# Side-chain replacements in a minibinder against tautomerase

The target is a tautomerase from Pseudomonadota.

Target sequence: MAGYFAMPRQEIRRDDDDHAPNTLELRNCKVTQSMPYLQLDTTQSFSGEEKAAFSAALADCYARHMQMDRRRISVAIRELGPDGLWRIVDDQPVPANLLMCDIRLGREAARRQALAEAMLAVCQAELGLAVERVNIEFTQHAADEMYHPTLGGFSPDWHPSDDQ

Starting binder sequence: PPPTPEERRRDEIRAEIRRLFFAFMDARGLEPYGESLSPEHAAGYAELQERIARLDAELDEAEAEIARLQ

Co-folded model of the target and the binder:
């Protein structure tokens, strides 16, 4: 049953095999480590208030599941018009919605699945989008594929254990 | 311009879906969009989703009518 969202497990990163993270290392888990971009492509139209509420809820949801600062998350909403996005279901084109997530490589599939289920709940509750009508795609980027001019350039806090 | 009757119906259905979802979470002390639902809430959540599915069907009809009239 996938009708319920889940908080991702907390992940504690270590530089050495026997080193347990102390409180300072956990607090110094950099809020600058990624700048995810979340884009909703939709055939529907919404008020500015609905879009603002959706964007805040989606950013909070992502930040909680991925253990990061919500202020680093960008949410875009592309209203493509009623004929702007189609999916083939049982050999029939139907209007569709797509949530595209550009994220930092290194999040496990189980965590991404839990996040996806929670983001579907955000779409349903905040925008009235039926969960079966929203597909989610993750595009994962290496450290040198996301550049942050005010946050140290590339993602400097990525650890080798998170790569590949 | 003022909303058409079809747009008003759409907006009312969206608002009702939102209201039902947050009322469910609030009544049970659950954080929206957070932790996995414990088994004690599973039946209630399934009932919520059944109610929302009926509203989703009404919403589909309202949205199709808006698109047809454009």
């Amino acid at each position: 049953m996938a009708g319920y969202f889940a908080m991702p497990r907390q992940e504690i990163r270590r530089d050495d095999d026997d080193h347990a993270p102390n409180t300072l290392e956990l607090r110094n888990c950099k809020v600058t480590q990624s700048m995810p971009y979340l884009q909703l492509d939709t055939t529907q139209s919404f008020s500015g208030e609905e879009k603002a509420a959706f964007s805040a809820a989606l950013a909070d949801c992502y930040a909680r599941h991925m253990q990061m600062d919500r202020r680093r998350i960008s949410v875009a909403i592309r209203e493509l018009g009623p004929d702007g996005l189609w999916r083939i279901v049982d050999d029939q084109p139907v209007p569709a919605n797509l949530l595209m997530c550009d994220i930092r490589l290194g999040r496990e599939a189980a965590r991404r699945q839990a996040l996806a289920e929670a983001m579907l709940a955000v779409c349903q509750a905040e925008l009235g989008l039926a969960v079966e009508r929203v597909n989610i795609e993750f595009t994962q980027h290496a450290a040198d594929e996301m550049y942050h001019p005010t946050l140290g350039g590339f993602s400097p806090d990525w650890h080798p254990s998170d790569d590949q | 311009p003022p909303p058409t009757p079809e747009e008003r119906r759409r907006d009312e259905i969206r608002a009702e879906i939102r209201r039902l979802f947050f009322a469910f979470m609030d009544a049970r002390g659950l954080e929206p969009y957070g932790e996995s639902l414990s088994p004690e809430h599973a039946a209630g959540y399934a009932e919520l989703q059944e109610r929302i599915a009926r509203l989703d069907a009404e919403l589909d009809e309202a949205e199709a009518e808006i698109a047809r009239l454009q």

All structures and binding effects here are computed rather than measured, and may be mistaken.

## Helix 1 and the connecting loop

The binder mutant R18E+G34D comes out far behind the starting design in the prediction. That design remains the template, the basis for each mutant until one surpasses it. Binder R18 forms a salt bridge with target E126, which a glutamate would be expected to repel, while aspartate adds bulk where loop G34 grazes target R64 and H65. The mutant cannot be placed reliably, and either replacement could be responsible.

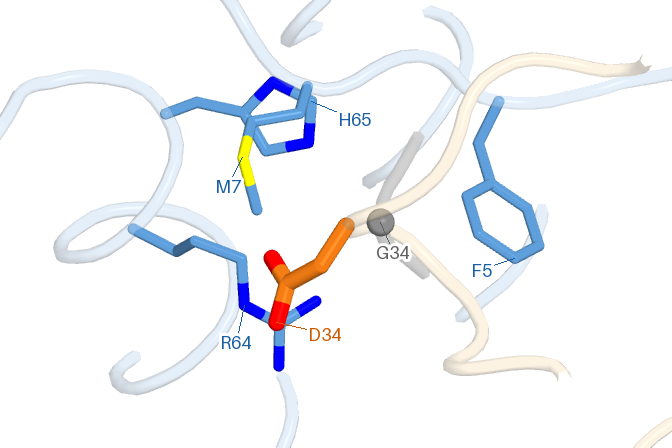
G34D overlaid on the template pose, with the old residue gray, the new one orange and target F5, M7, R64 and H65 blue. Dashes in these pictures mark polar contacts in a single prediction; the text goes by what most predictions agree on, which may be fewer bonds.

F22N+E35L is strongly disfavored by the calculation. In the template, F22 of helix 1 rests against target E126, while loop E35 only brushes target residues 4–7. The pair removes an aromatic surface and a charge, but without a dependable model of the complex, neither loss can be traced further.

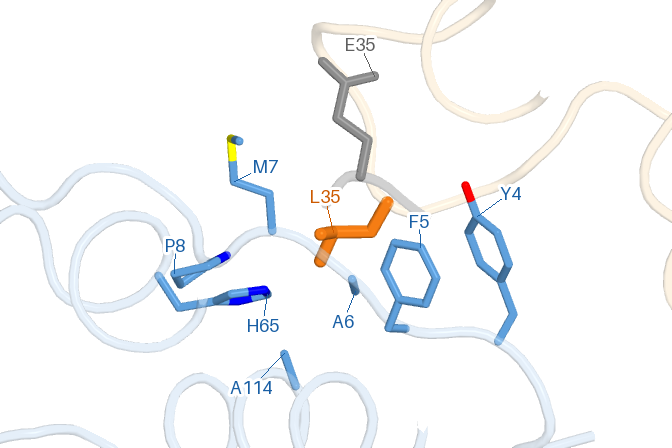
E35L superimposed on the template pose near target Y4, F5, A6 and M7.

## Helix 2 and the loop tyrosine

G44M+D56Q is predicted to weaken binding greatly. Both positions lie in binder helix 2, where G44 makes no consistent target contact and D56 lies against target A130. Both residues grow, so crowding is possible, although the mutant's position is too uncertain to show it.

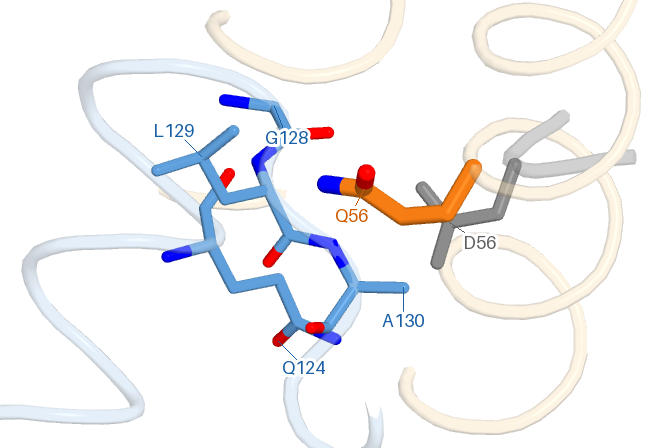
D56Q laid over the template pose beside target Q124, G128, L129 and A130.

Y33M is far inferior by the score. From the binder loop, Y33 nestles against target C61, A121, V122 and A125 and hydrogen-bonds to E126, while its backbone bonds to target R64 and H65. No clear binding arrangement emerges with methionine. It is hydrophobic but lacks the flat ring and hydroxyl, suggesting that hydrophobicity alone is insufficient here.

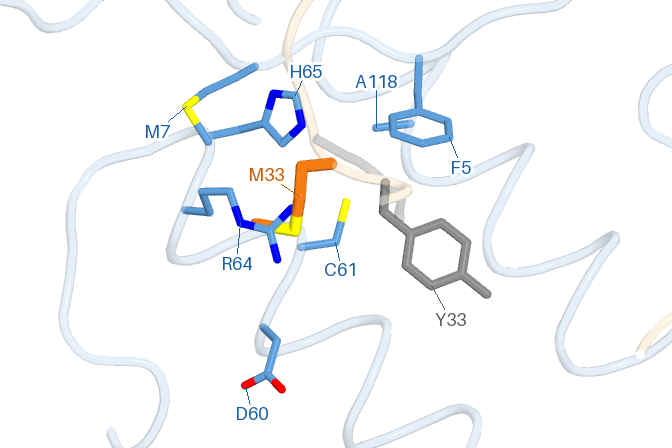
Y33M overlaid on the template pose among target C61, R64, H65 and A118.

The calculation heavily disfavors Q49M. Binder Q49, in helix 2, hydrogen-bonds to target Q124, and methionine offers similar length without the amide. The mutant has no reliable placement, so a preference for a polar group here is an inference from the template.

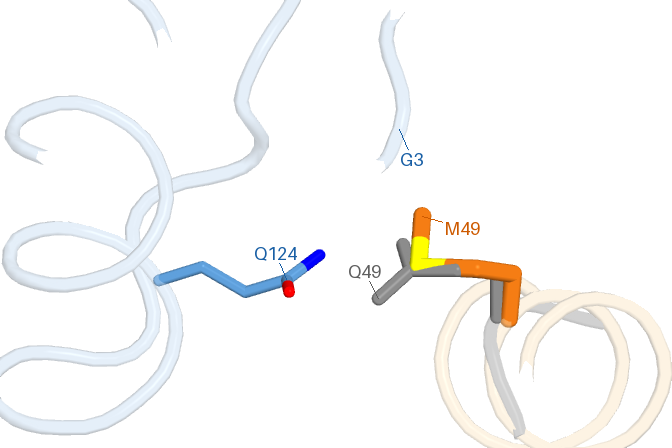
Q49M on the template pose, with target G3 and Q124.

S36N+Y45Q is predicted to be severely damaging. Binder Y45, in helix 2, lies against target G3 and Y4 and hydrogen-bonds to the G3 backbone, whereas loop S36 merely skims target residues 4–6. Losing the ring is a plausible cause, but the two replacements are not separated and their new contacts are unresolved.

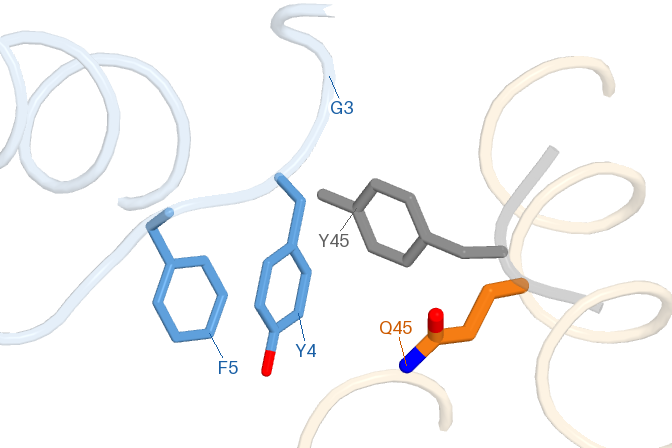
Y45Q superimposed on the template pose next to target G3, Y4 and F5.

Y33N falls far behind the template in the prediction and yields no trustworthy complex. Asparagine can form hydrogen bonds, but is probably too short to cover target C61, A121, V122 and A125 while reaching E126. Together with Y33M, this suggests that the site favors tyrosine's combination of a broad ring and a polar tip.

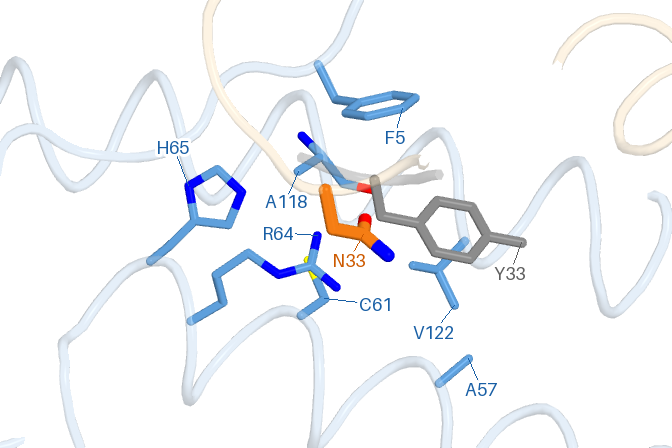
Y33N laid over the template pose near target C61, R64, H65 and V122.

By the score, I17Y+L59N is greatly inferior. Binder I17, in helix 1, lightly touches target Q124 and G128, and L59, in helix 2, also meets G128. Tyrosine might crowd this spot, and asparagine might supply too little nonpolar surface. The mutant's uncertain placement leaves both possibilities open.

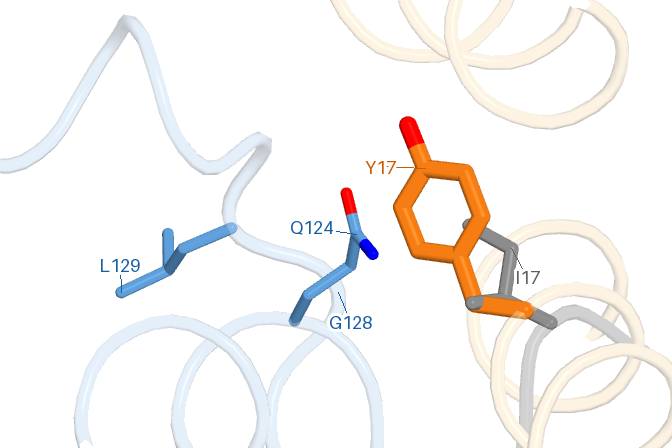
I17Y with target Q124, G128 and L129.

## The arginines and aromatic rings of helix 1 and the loop

A large loss of binding is predicted for F21V+F22D. The binder's adjacent phenylalanines cover target A125 and E126, respectively. Valine shrinks the first side chain, and aspartate would bring a negative charge toward target E126. Either could explain why no convincing complex is modelled.

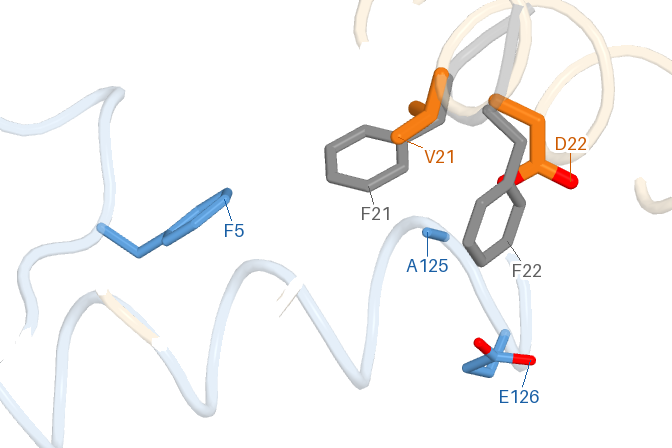
F21V+F22D overlaid on the template pose beside target F5, A125 and E126.

R18Q is sharply disfavored by the calculation. Glutamine stays polar, but cannot reproduce the salt bridge from binder R18 to target E126, and the binder no longer has a well-defined position. As a single replacement, it points to arginine's charge, reach or both.

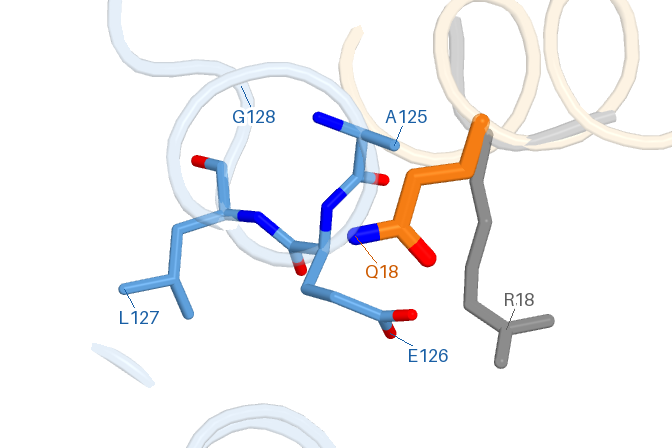
R18Q on the template pose, with target A125, E126, L127 and G128.

E31Q+Y45H comes out a long way behind in the prediction. Glutamine neutralizes binder E31, which forms a salt bridge with target R64. Histidine keeps a ring at binder position 45, but may not reach the target G3 backbone as tyrosine does. The new contacts cannot be established, nor can each replacement's share of the loss.

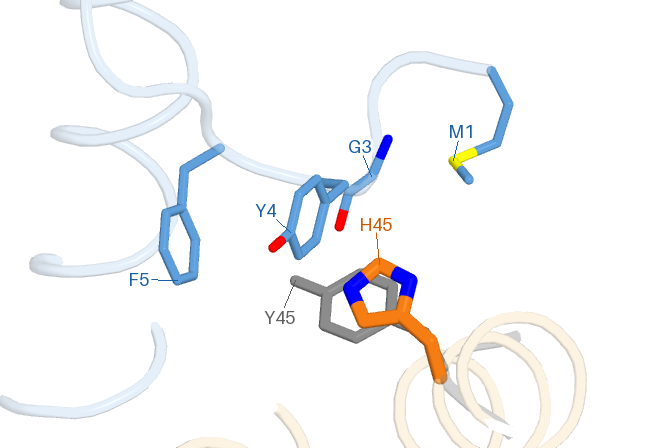
Y45H superimposed on the template pose near target M1, G3, Y4 and F5.

R14A+L37Y is predicted to be highly damaging. Binder R14 forms a salt bridge with target E50, hydrogen-bonds to the S45 backbone and leans on F46, roles that alanine is unlikely to fill. Tyrosine also enlarges binder loop residue 37 beside target Y4. With no dependable geometry for the mutant, the arginine loss is only a candidate cause.

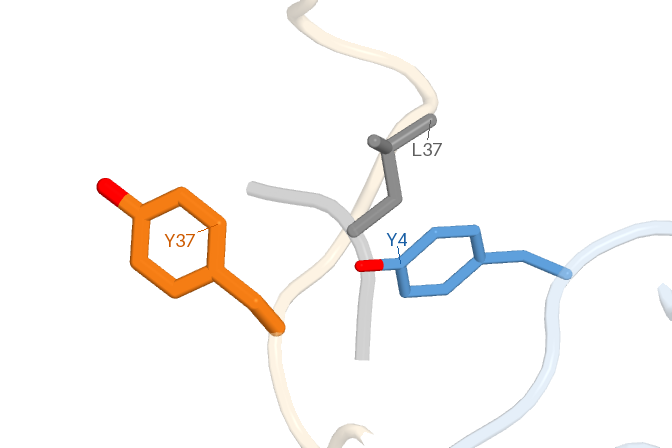
L37Y laid over the template pose beside target Y4.

R18N is much inferior by the score and leaves the binding arrangement undetermined. Asparagine is neutral and even shorter than glutamine, so the result again fits a need for a long, positive side chain opposite target E126.

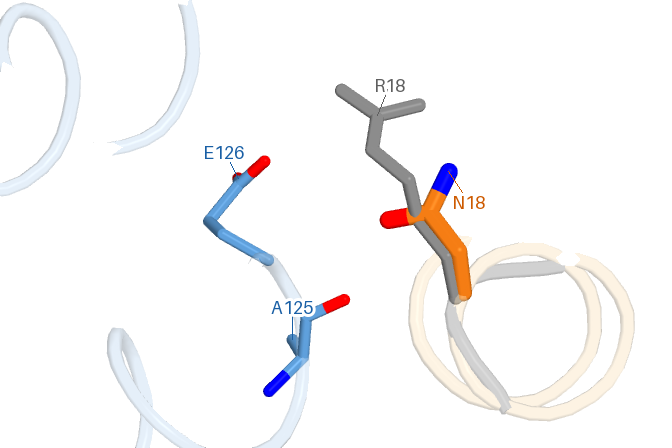
R18N overlaid on the template pose with target A125 and E126.

The calculation strongly disfavors Y33N+E63H and offers no reliable placement. Binder E63, late in helix 2, touches target Q44 in the template. Since Y33N alone already carries a large penalty, this mutant says little about histidine at position 63.

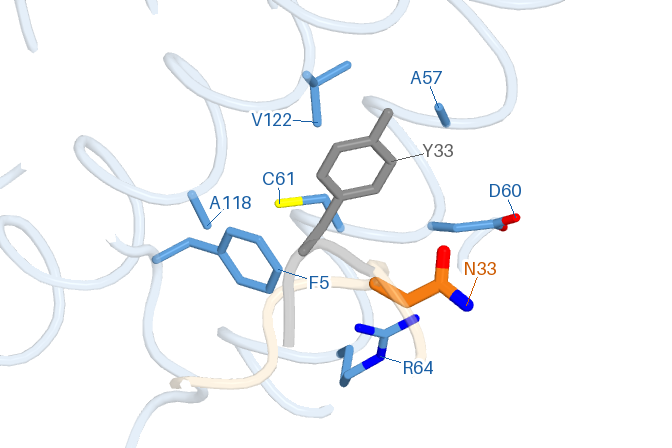
Y33N on the template pose among target A57, C61, R64 and V122.

## The helix faces opposite target residues 121–133

I52N+A57E comes out far ahead in the prediction and becomes the template. In binder helix 2, N52 lies against target Q124 as isoleucine did, and neither residue at position 57 makes a lasting target contact. The binder shifts, so that I17 settles against target G128 and D56 gains packing and a salt bridge with target R133.

In exchange, binder F22 stops resting on target E126, binder Y45 no longer packs against target G3, and the binder Y33 backbone loses its bond to target H65. An amide may suit the polar Q124 better than isoleucine does, but the contacts at the replaced positions do not explain the gain, and neither replacement can be credited alone.

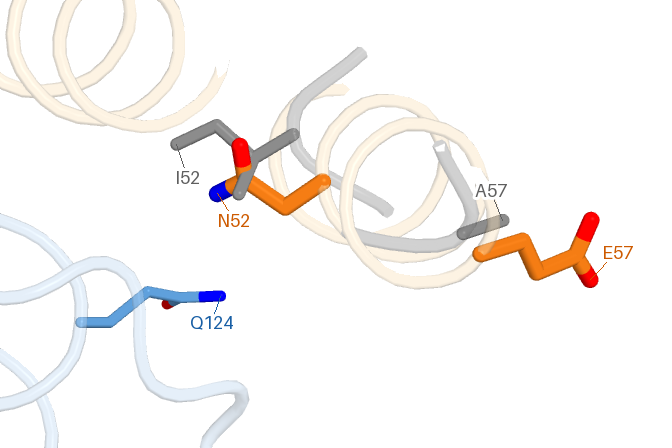
I52N+A57E with target Q124.

On this template, R18Y is predicted to weaken binding severely. Binder R18 here lies along target A125 as well as pairing with E126. Tyrosine offers bulk without positive charge and gives no credible complex, which suggests that size cannot substitute for the salt bridge.

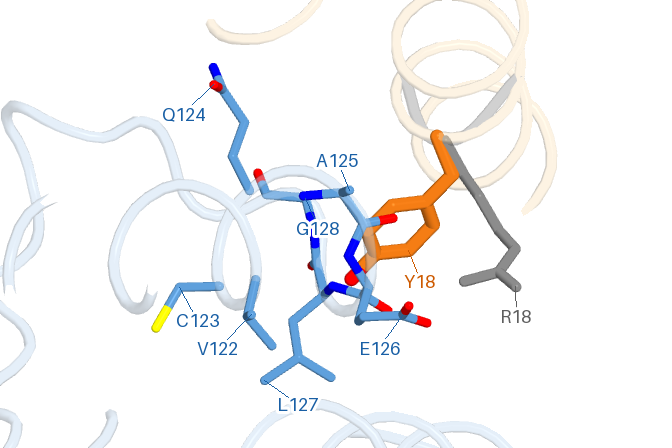
R18Y superimposed on the template pose near target Q124, A125, E126 and L127.

I17V+F21W is far inferior by the score. In the template, binder I17 fits against target Q124 and G128, and binder F21 against target A121 and A125. Both replacements remain hydrophobic, but valine may leave a gap and tryptophan may be too large. The modelled complex is too uncertain to distinguish these explanations.

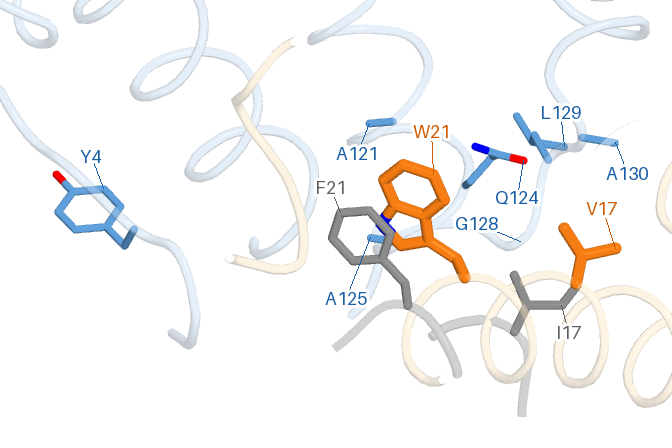
I17V+F21W with target A121, Q124, A125 and G128.

D56N is favored by the calculation and joins I52N+A57E in the template. Binder D56 touches target A130 and forms a salt bridge with R133. Asparagine gives up that bridge, but hydrogen-bonds to the backbone of target G128 and A130 and sits against L129, A130 and R133. Unlike aspartate, its side chain can donate as well as accept hydrogen bonds, which probably suits this exposed loop backbone.

Elsewhere, binder N52 gains a hydrogen bond to target Q124, and binder F22 and Q49 come to rest on target A125 and V131, respectively. Binder Y33 loses its packing against target E126 but keeps the hydrogen bond.

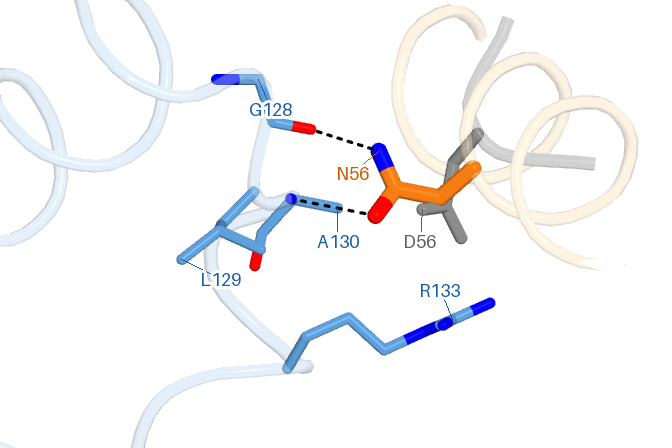
D56N with target G128, L129, A130 and R133.

I17Q+Q49I is predicted to be very damaging and is not retained. Binder Q17 only grazes target Q124 and G128, where isoleucine fitted closely, and binder I49 loses the contact with target V131. As the binder shifts, its N56 gains a hydrogen bond to target Q124 but loses the one to the G128 backbone. Binder N52 also loses its bond to target Q124, and binder F22 its packing on target A125. Looser packing may thus disturb neighboring contacts, although the two replacements cannot be separated.

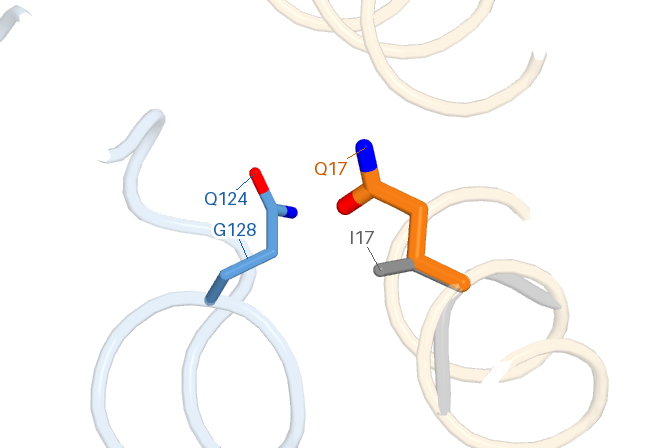
I17Q beside target Q124 and G128, with the template laid onto the mutant's pose.

## The interface as a whole

The best design in the series carries I52N+D56N+A57E. It is far superior to the starting design by the score, and its interface is predicted with confidence.

Final binder sequence: PPPTPEERRRDEIRAEIRRLFFAFMDARGLEPYGESLSPEHAAGYAELQERNARLNEELDEAEAEIARLQ

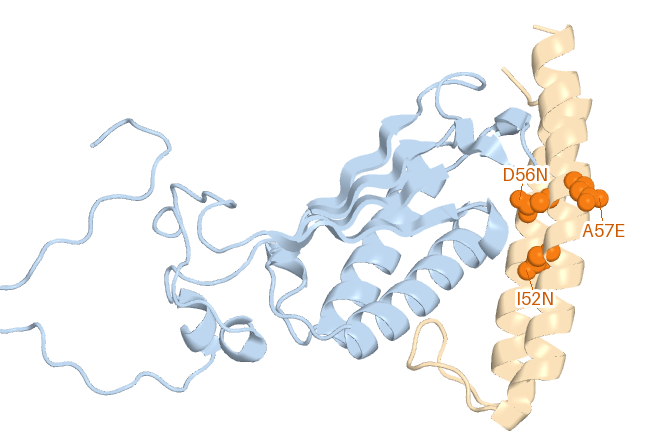
The final complex, with the target pale blue, the binder pale orange and the side chains from I52N+D56N+A57E as orange spheres.

The predictions favor a binder that covers target residues 121–128 with nonpolar side chains and surrounds them with matched polar contacts. Single replacements give the clearest support to binder Y33, whose ring covers a hydrophobic patch while bonding to target E126, and to binder R18, which pairs with the same glutamate. They also favor glutamine over methionine at binder position 49, and asparagine over aspartate at 56, facing the target's loop backbone. Binder N52 and E57 are favored as a pair, with only N52 in steady contact with the target.

Modelled contacts and double mutants more tentatively support keeping binder I17, F21 and F22 for packing, and binder R14 and E31 opposite target E50 and R64. Binder D60 pairs with target R133 but is untested. The predictions argue against removing the positive charge at binder position 18, giving up the tyrosine at 33 or making 49 hydrophobic. Less certainly, they disfavor resizing the nonpolar side chains of helix 1 that meet the target, or making them polar.